Mutating a minibinder against a Thermotogaceae RNA methylase protein

The target was the ribosomal RNA adenine methylase transferase N-terminal domain-containing protein from Thermotogaceae.

Target sequence: MRPYGQHFLKCEDVALELVDRLNPRTDDVVVEIGCGKGFLTRFVAQRGCRLVCYEIDESLSEEFKRNVPFENVELRLKDFLEVGTKEIESARLCYGSIPYQISSKIVRKMIELGFERCLFIVQKEFAEKLVLGRERRKHTLITLLSQTYFNVSILRRVPKRCFEPPPKVDSVMIELVRKDVEVDLDSYEDFLKRLFLRPNRSAKAVLKEMGVDQCEAFEDARIWDLNVEQALSIYMRWSDDERRTLRNRSEFDR

Starting minibinder: MDEEKQIEILAELLRLFIKYQENGGSISREDYREMKRLLKSMSDEQFEEFLALVYEIRRRRERR

Every structure and every binding outcome described here was predicted by computation, and none was measured.

We began with Tyr32Leu + Lys36Arg + Met42Ile + Phe47Leu, and predicted binding was greatly reduced. The mutations were in the binder, which had 64 residues, so all higher numbers belong to the target. Phe47, in the binder's third helix, had rested against the target's Ser233, Ile234 and Arg237, whereas the smaller leucine reached only Arg237. In the second helix, Arg36 traded links to Ser239 and Asp240 for a salt bridge with Glu242. Thinner packing at position 47 may have been costly, but the starting design remained the template either way.

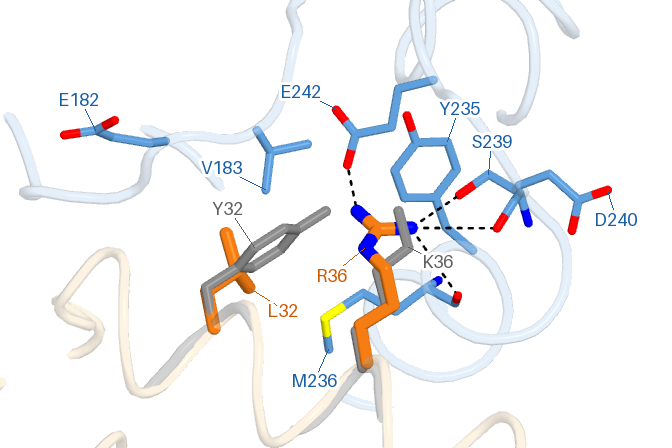
Lys36Arg and Tyr32Leu near the target's Val183, Met236 and Glu242, with old side chains gray, new ones orange and target residues blue. The close-ups each come from a single predicted structure, whose polar contacts are dashed; the text follows the consensus of the predictions, so the two can differ.

With Lys36Met + Phe50Met + Tyr55Phe, predicted binding was sharply reduced. The mutant could not be placed reliably on the target, so there were no new contacts to read. Methionine lacked the charged amine that had tied Lys36 to Ser239 and Asp240, though the other mutations could also have been responsible.

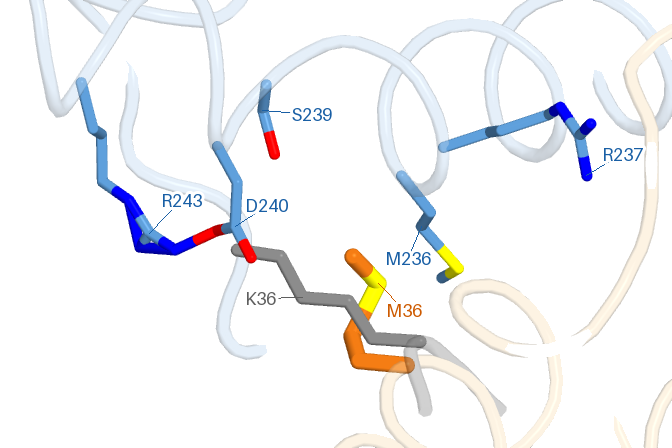
Lys36Met, laid onto the earlier design's pose, beside target Met236, Ser239 and Asp240.

Tyr32Met + Lys40Leu + Glu48Leu + Arg58Gln left predicted binding essentially unchanged. Leu48 gave up glutamate's hydrogen bonds to the target backbone but gained nonpolar contact with Val212 and Phe218. Gln58 replaced a salt bridge to Glu229 with a hydrogen bond, while Met32 and Leu40 each kept just one partner. Gains and losses perhaps cancelled, and the template stayed.

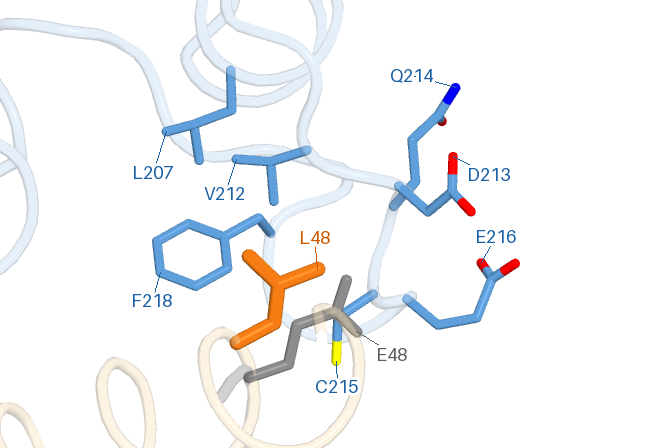
Glu48Leu among the target's Val212, Gln214, Cys215 and Phe218.

The mutant Phe50Ser + Leu51Tyr was expected to be a far weaker binder, and its placement was uncertain. Leu51 had nestled against Phe218, Gln230 and Ile234, where a larger, rigid ring might not fit. Phe50 had only grazed the target, but losing it could have loosened the binder's own core.

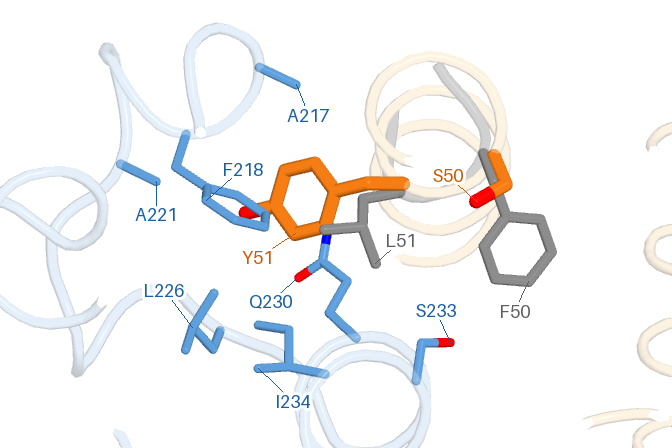
Leu51Tyr and Phe50Ser facing target Phe218, Gln230, Ser233 and Ile234.

Next came Glu48Ser + Tyr55Val + Arg59Glu, and predicted binding was improved. All three lay in the third helix. Ser48 kept a hydrogen bond to the backbone of Glu216 with a shorter, uncharged side chain, and Val55 retained Gln230 while adding Arg134. Arg59 had had no lasting partner, but Glu59 formed a salt bridge with Arg134. Better charge matching may have helped, although no mutation was tried alone. This mutant became the template.

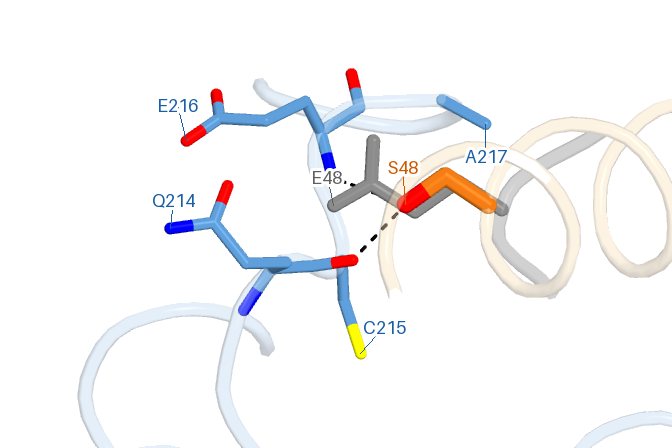
Glu48Ser alongside the target's Gln214, Cys215, Glu216 and Ala217.

Phe17Ala + Tyr32Pro + Lys40Arg + Met42Pro was expected to be a much weaker binder, and no dependable complex emerged. Alanine removed the first-helix ring that had touched Glu229. Proline, which cannot donate a backbone hydrogen bond, probably disturbed the second helix at position 32 and may have strained the loop where Met42 had bonded to Arg237.

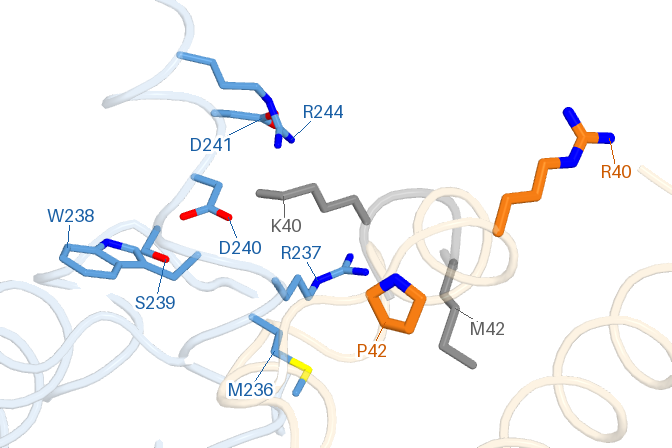
Lys40Arg and Met42Pro, overlaid on the earlier design's pose, near target Met236, Arg237 and Asp241.

For Arg29Asn + Tyr32Gln + Asp44Phe + Glu49Val, predicted binding was heavily reduced. Two salt bridges disappeared, from Arg29 to Glu182 and from Asp44, at the start of the third helix, to Arg237. Gln32 bonded to the backbone of Glu182 but abandoned tyrosine's nonpolar partners, Val183 and Met236. Position 49 stayed out of contact, so the other three were likelier causes.

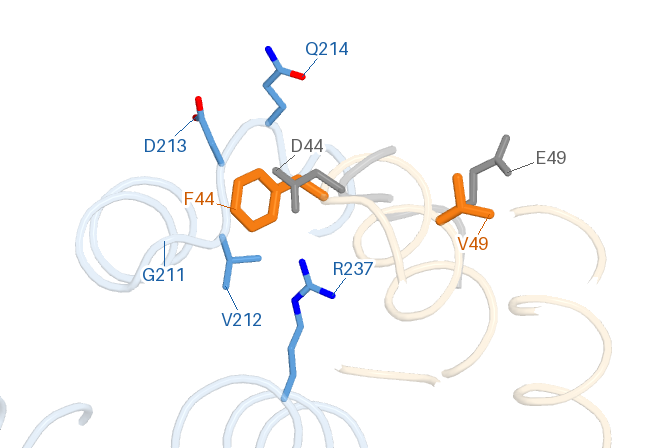
Asp44Phe and Glu49Val, with the target's Asp213, Gln214 and Arg237.

Arg29Lys + Lys36Glu + Phe47Asn + Phe50Tyr was expected to be a far weaker binder, with no trustworthy binding position. Glu36 would have put a negative charge beside Asp240, and Asn47 a small polar group where a ring had covered Cys215 and Ile234. Either could have undermined the interface.

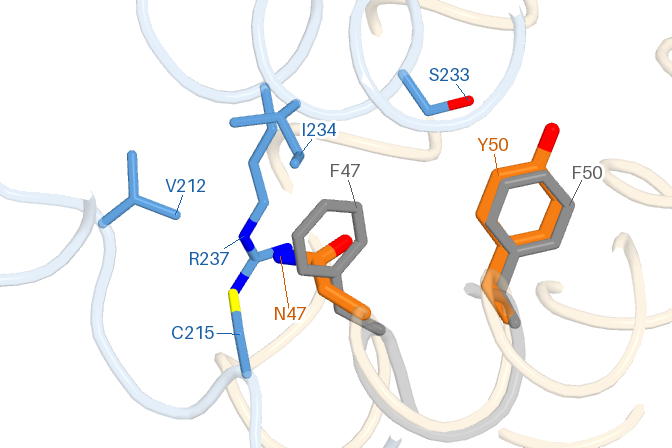
Phe47Asn and Phe50Tyr, superimposed on the earlier design's pose, by target Cys215, Ile234 and Arg237.

When we examined Gly25Pro + Asp44Glu + Leu51Asn, predicted binding was greatly reduced, and the docking was again unresolved. Glu44 preserved the charge that had paired with Arg237, though with a longer reach. Asn51 offered a polar amide to Phe218 and Ile234, and Pro25 stiffened the loop after the first helix. Their effects could not be separated.

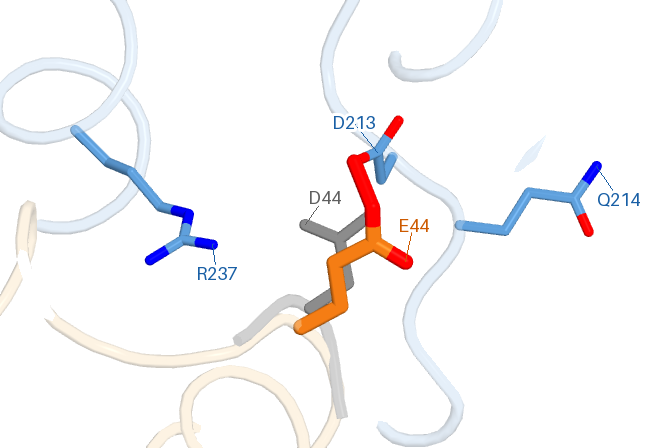
Asp44Glu next to the target's Asp213, Gln214 and Arg237.

Ser26Asp + Ile27Tyr + Leu39Trp + Phe47Tyr was expected to be a much weaker binder and found no convincing fit. Ser26 and Ile27 had held that same loop to the backbone of Asp180, whose side chain might repel a second aspartate. Trp39 and Tyr47 both added bulk around Ser233 and Arg237, possibly crowding that helix of the target.

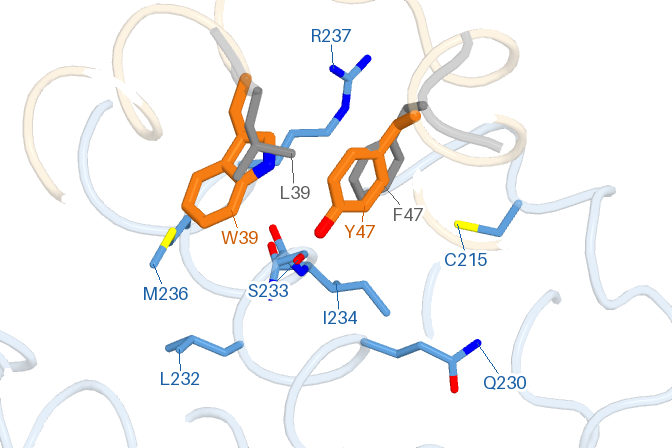
Phe47Tyr and Leu39Trp, placed on the earlier design's pose, against target Ser233, Ile234, Met236 and Arg237.

With Gly25Asn + Arg29Lys + Leu39Val + Lys40Arg, predicted binding was reduced. Asn25 added hydrogen bonds to Asn151 and Lys179, but nearby Ile27 lost Val181. In the second helix, Lys29 lacked the salt bridge to Glu182, the shorter Val39 no longer reached Ser233, and Arg40 shifted its backbone partner from Arg237 to Met236. The added hydrogen bonds apparently did not compensate.

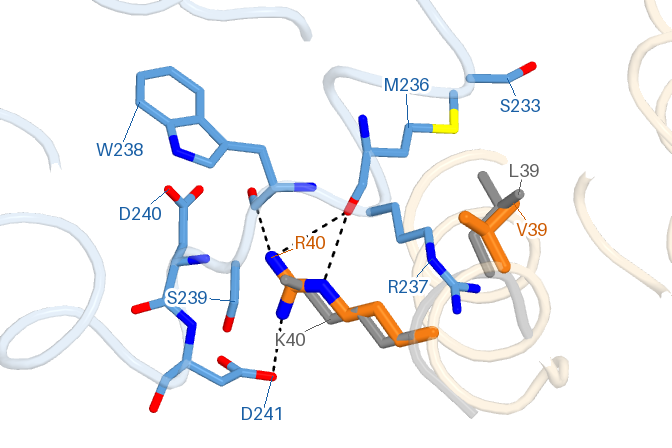
Lys40Arg and Leu39Val near the target's Ser233, Met236 and Arg237.

Leu39Phe + Asp44Trp + Leu51Gln was expected to be a weaker binder. Phe39 kept all of leucine's partners. Trp44 gained contact with Val212 but could not form the salt bridge to Arg237, and Gln51 bonded to Ser233 while leaving Gln230 and Ile234. The charge pair and the leucine's nonpolar fit may have been worth more than their replacements.

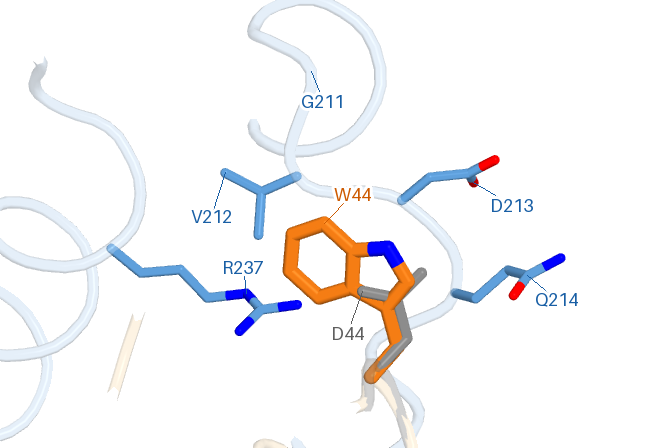
Asp44Trp beside target Val212, Asp213 and Arg237.

After Lys36Tyr + Phe50Tyr, predicted binding was about the same. Tyr36 lost the salt bridge to Asp240 but stayed against Met236 and hydrogen-bonded to the backbone of Ser239, Asp241 and Glu242. Tyr50 remained marginal to the interface. A positive charge at position 36 thus seemed dispensable when other polar contacts replaced it, but the mutant was not adopted.

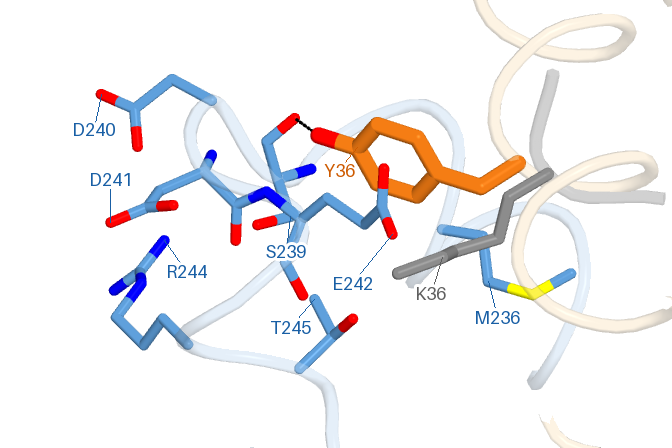
Lys36Tyr with the target's Met236, Ser239, Asp241 and Glu242.

Gln21Met + Ile27Met was expected to be a stronger binder, and it became the template. In the first helix, Met21 settled against Glu229, which glutamine had only brushed, while Tyr20 lost that contact. Met27 preserved the backbone pairing with Asp180 but no longer touched Val181. Methionine may have suited the carbon stretch of Glu229, yet the contacts did not clearly explain the gain.

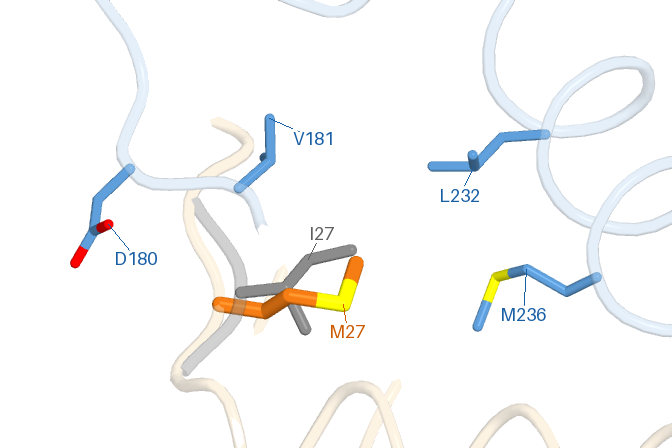
Ile27Met near target Asp180, Val181, Leu232 and Met236.

For Gly24Tyr + Asp44Tyr + Phe47Ser, predicted binding was sharply reduced, and no reliable arrangement was found. Gly24 had bonded to Asn151 through its backbone, perhaps in a shape that needed glycine. Tyr44 removed the charge facing Arg237, and Ser47 removed a ring that had spanned the surface from Val212 to Arg237.

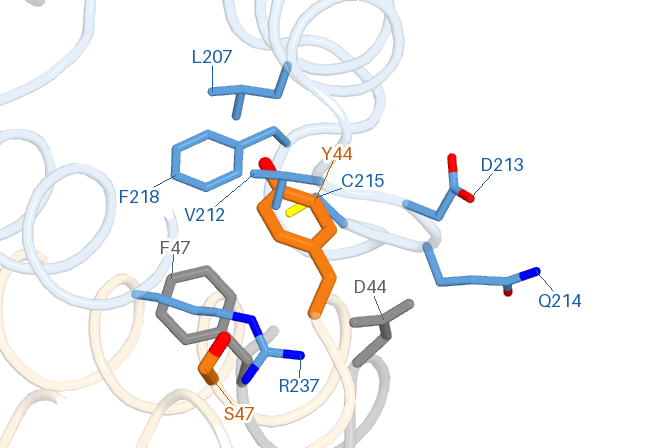
Asp44Tyr and Phe47Ser, laid over the earlier design's pose, with target Val212, Asp213, Cys215 and Arg237.

Arg29Lys + Met42Leu left predicted binding effectively unchanged, so we kept the template. Lys29 still touched Glu182 without forming the salt bridge, which suggested that this bridge mattered little and had not driven the earlier losses. Leu42 maintained the bond to Arg237, reasonably enough for an interaction made through the binder's backbone.

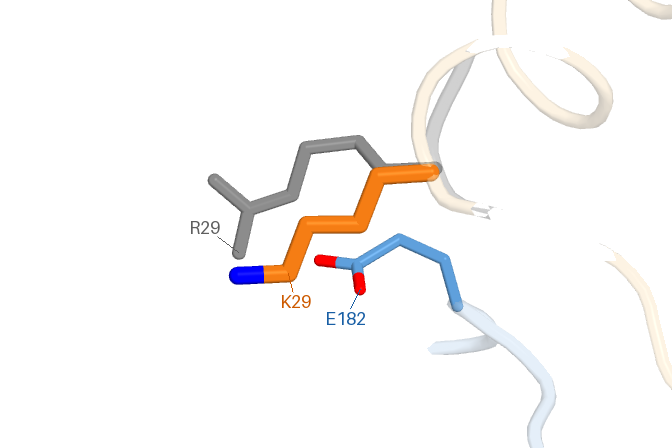
Arg29Lys facing the target's Glu182.

With Glu4Gln + Ala52Lys, predicted binding was again about unchanged, and neither mutation was retained. Position 4, in the first helix, had no regular target partner before or after. In the third helix, Lys52 made fuller contact with Ala217 than alanine had, with no evident net benefit.

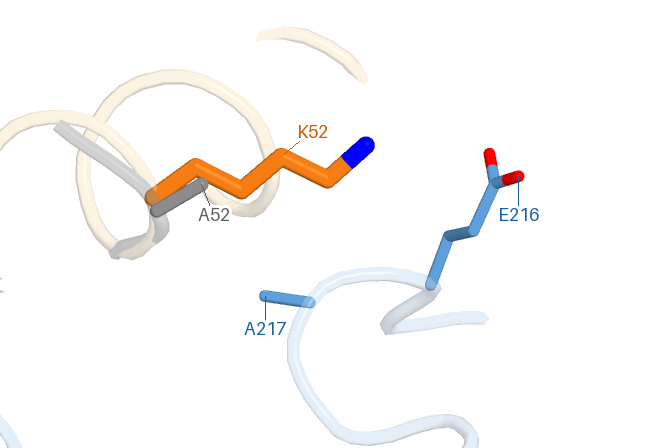
Ala52Lys beside target Glu216 and Ala217.

Phe17His + Ser43Pro + Glu45Lys + Ala52Lys was expected to be a stronger binder and replaced the template. His17 stayed against Glu229, Pro43 and Lys45 only skimmed the target, and Lys52 again met Ala217. Elsewhere, Lys36 gained a hydrogen bond to Ser239 and a salt bridge with Asp241. Since Ala52Lys had brought no gain alongside Glu4Gln, the other mutations probably contributed. Proline may have steadied the turn into the third helix, or the added positive charge may have suited this acidic stretch of the target.

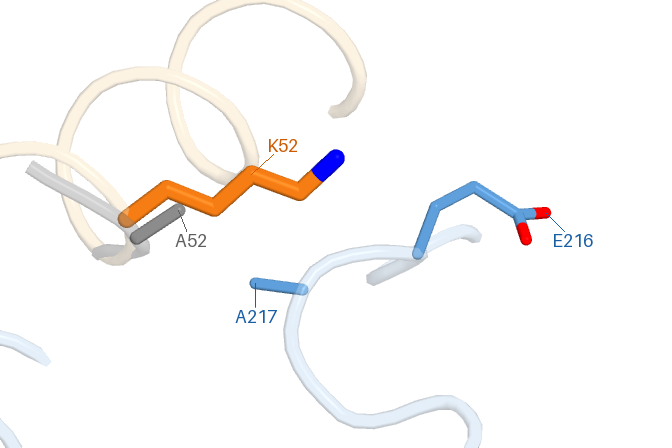
Ala52Lys with the target's Glu216 and Ala217.

That mutant was the best overall. It carried Phe17His + Gln21Met + Ile27Met + Ser43Pro + Glu45Lys + Glu48Ser + Ala52Lys + Tyr55Val + Arg59Glu. Its interface was modelled with confidence, and it was expected to be a far stronger binder than the starting design.

Final minibinder: MDEEKQIEILAELLRLHIKYMENGGSMSREDYREMKRLLKSMPDKQFSEFLKLVVEIRERRERR

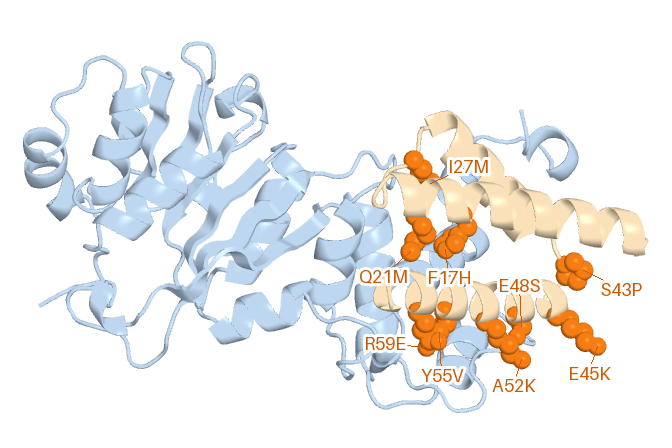
The whole final complex, with the target pale blue, the binder pale orange and side chains that differ from the start as orange spheres.

So what did this target want? The predictions favored a nonpolar center of binder Leu39, Phe47 and Leu51 against the target helix bearing Ser233, Ile234, Met236 and Arg237, with acidic Asp44 paired to Arg237. Every mutant that altered one of those four had reduced predicted binding, although each carried other mutations too.

Around that center, the predictions favored Tyr32 against Val183 and Met236, a side chain at 36 able to hydrogen-bond near Ser239, and a loop with glycines at 24 and 25 that joined Asn151 and Asp180. Target Glu229 was covered by His17, Met21, Val54 and Arg58. Small Ser48 and Val55 arrived together with Glu59, whose salt bridge did not persist in the final model, while positions 29 and 42 accepted conservative swaps.

The predictions argued against shrinking, enlarging or adding polarity to the central side chains, replacing Asp44 with an aromatic ring, putting proline inside the second helix, or setting acids opposite Asp180 and Asp240. They favored preserving the center and refining its edges.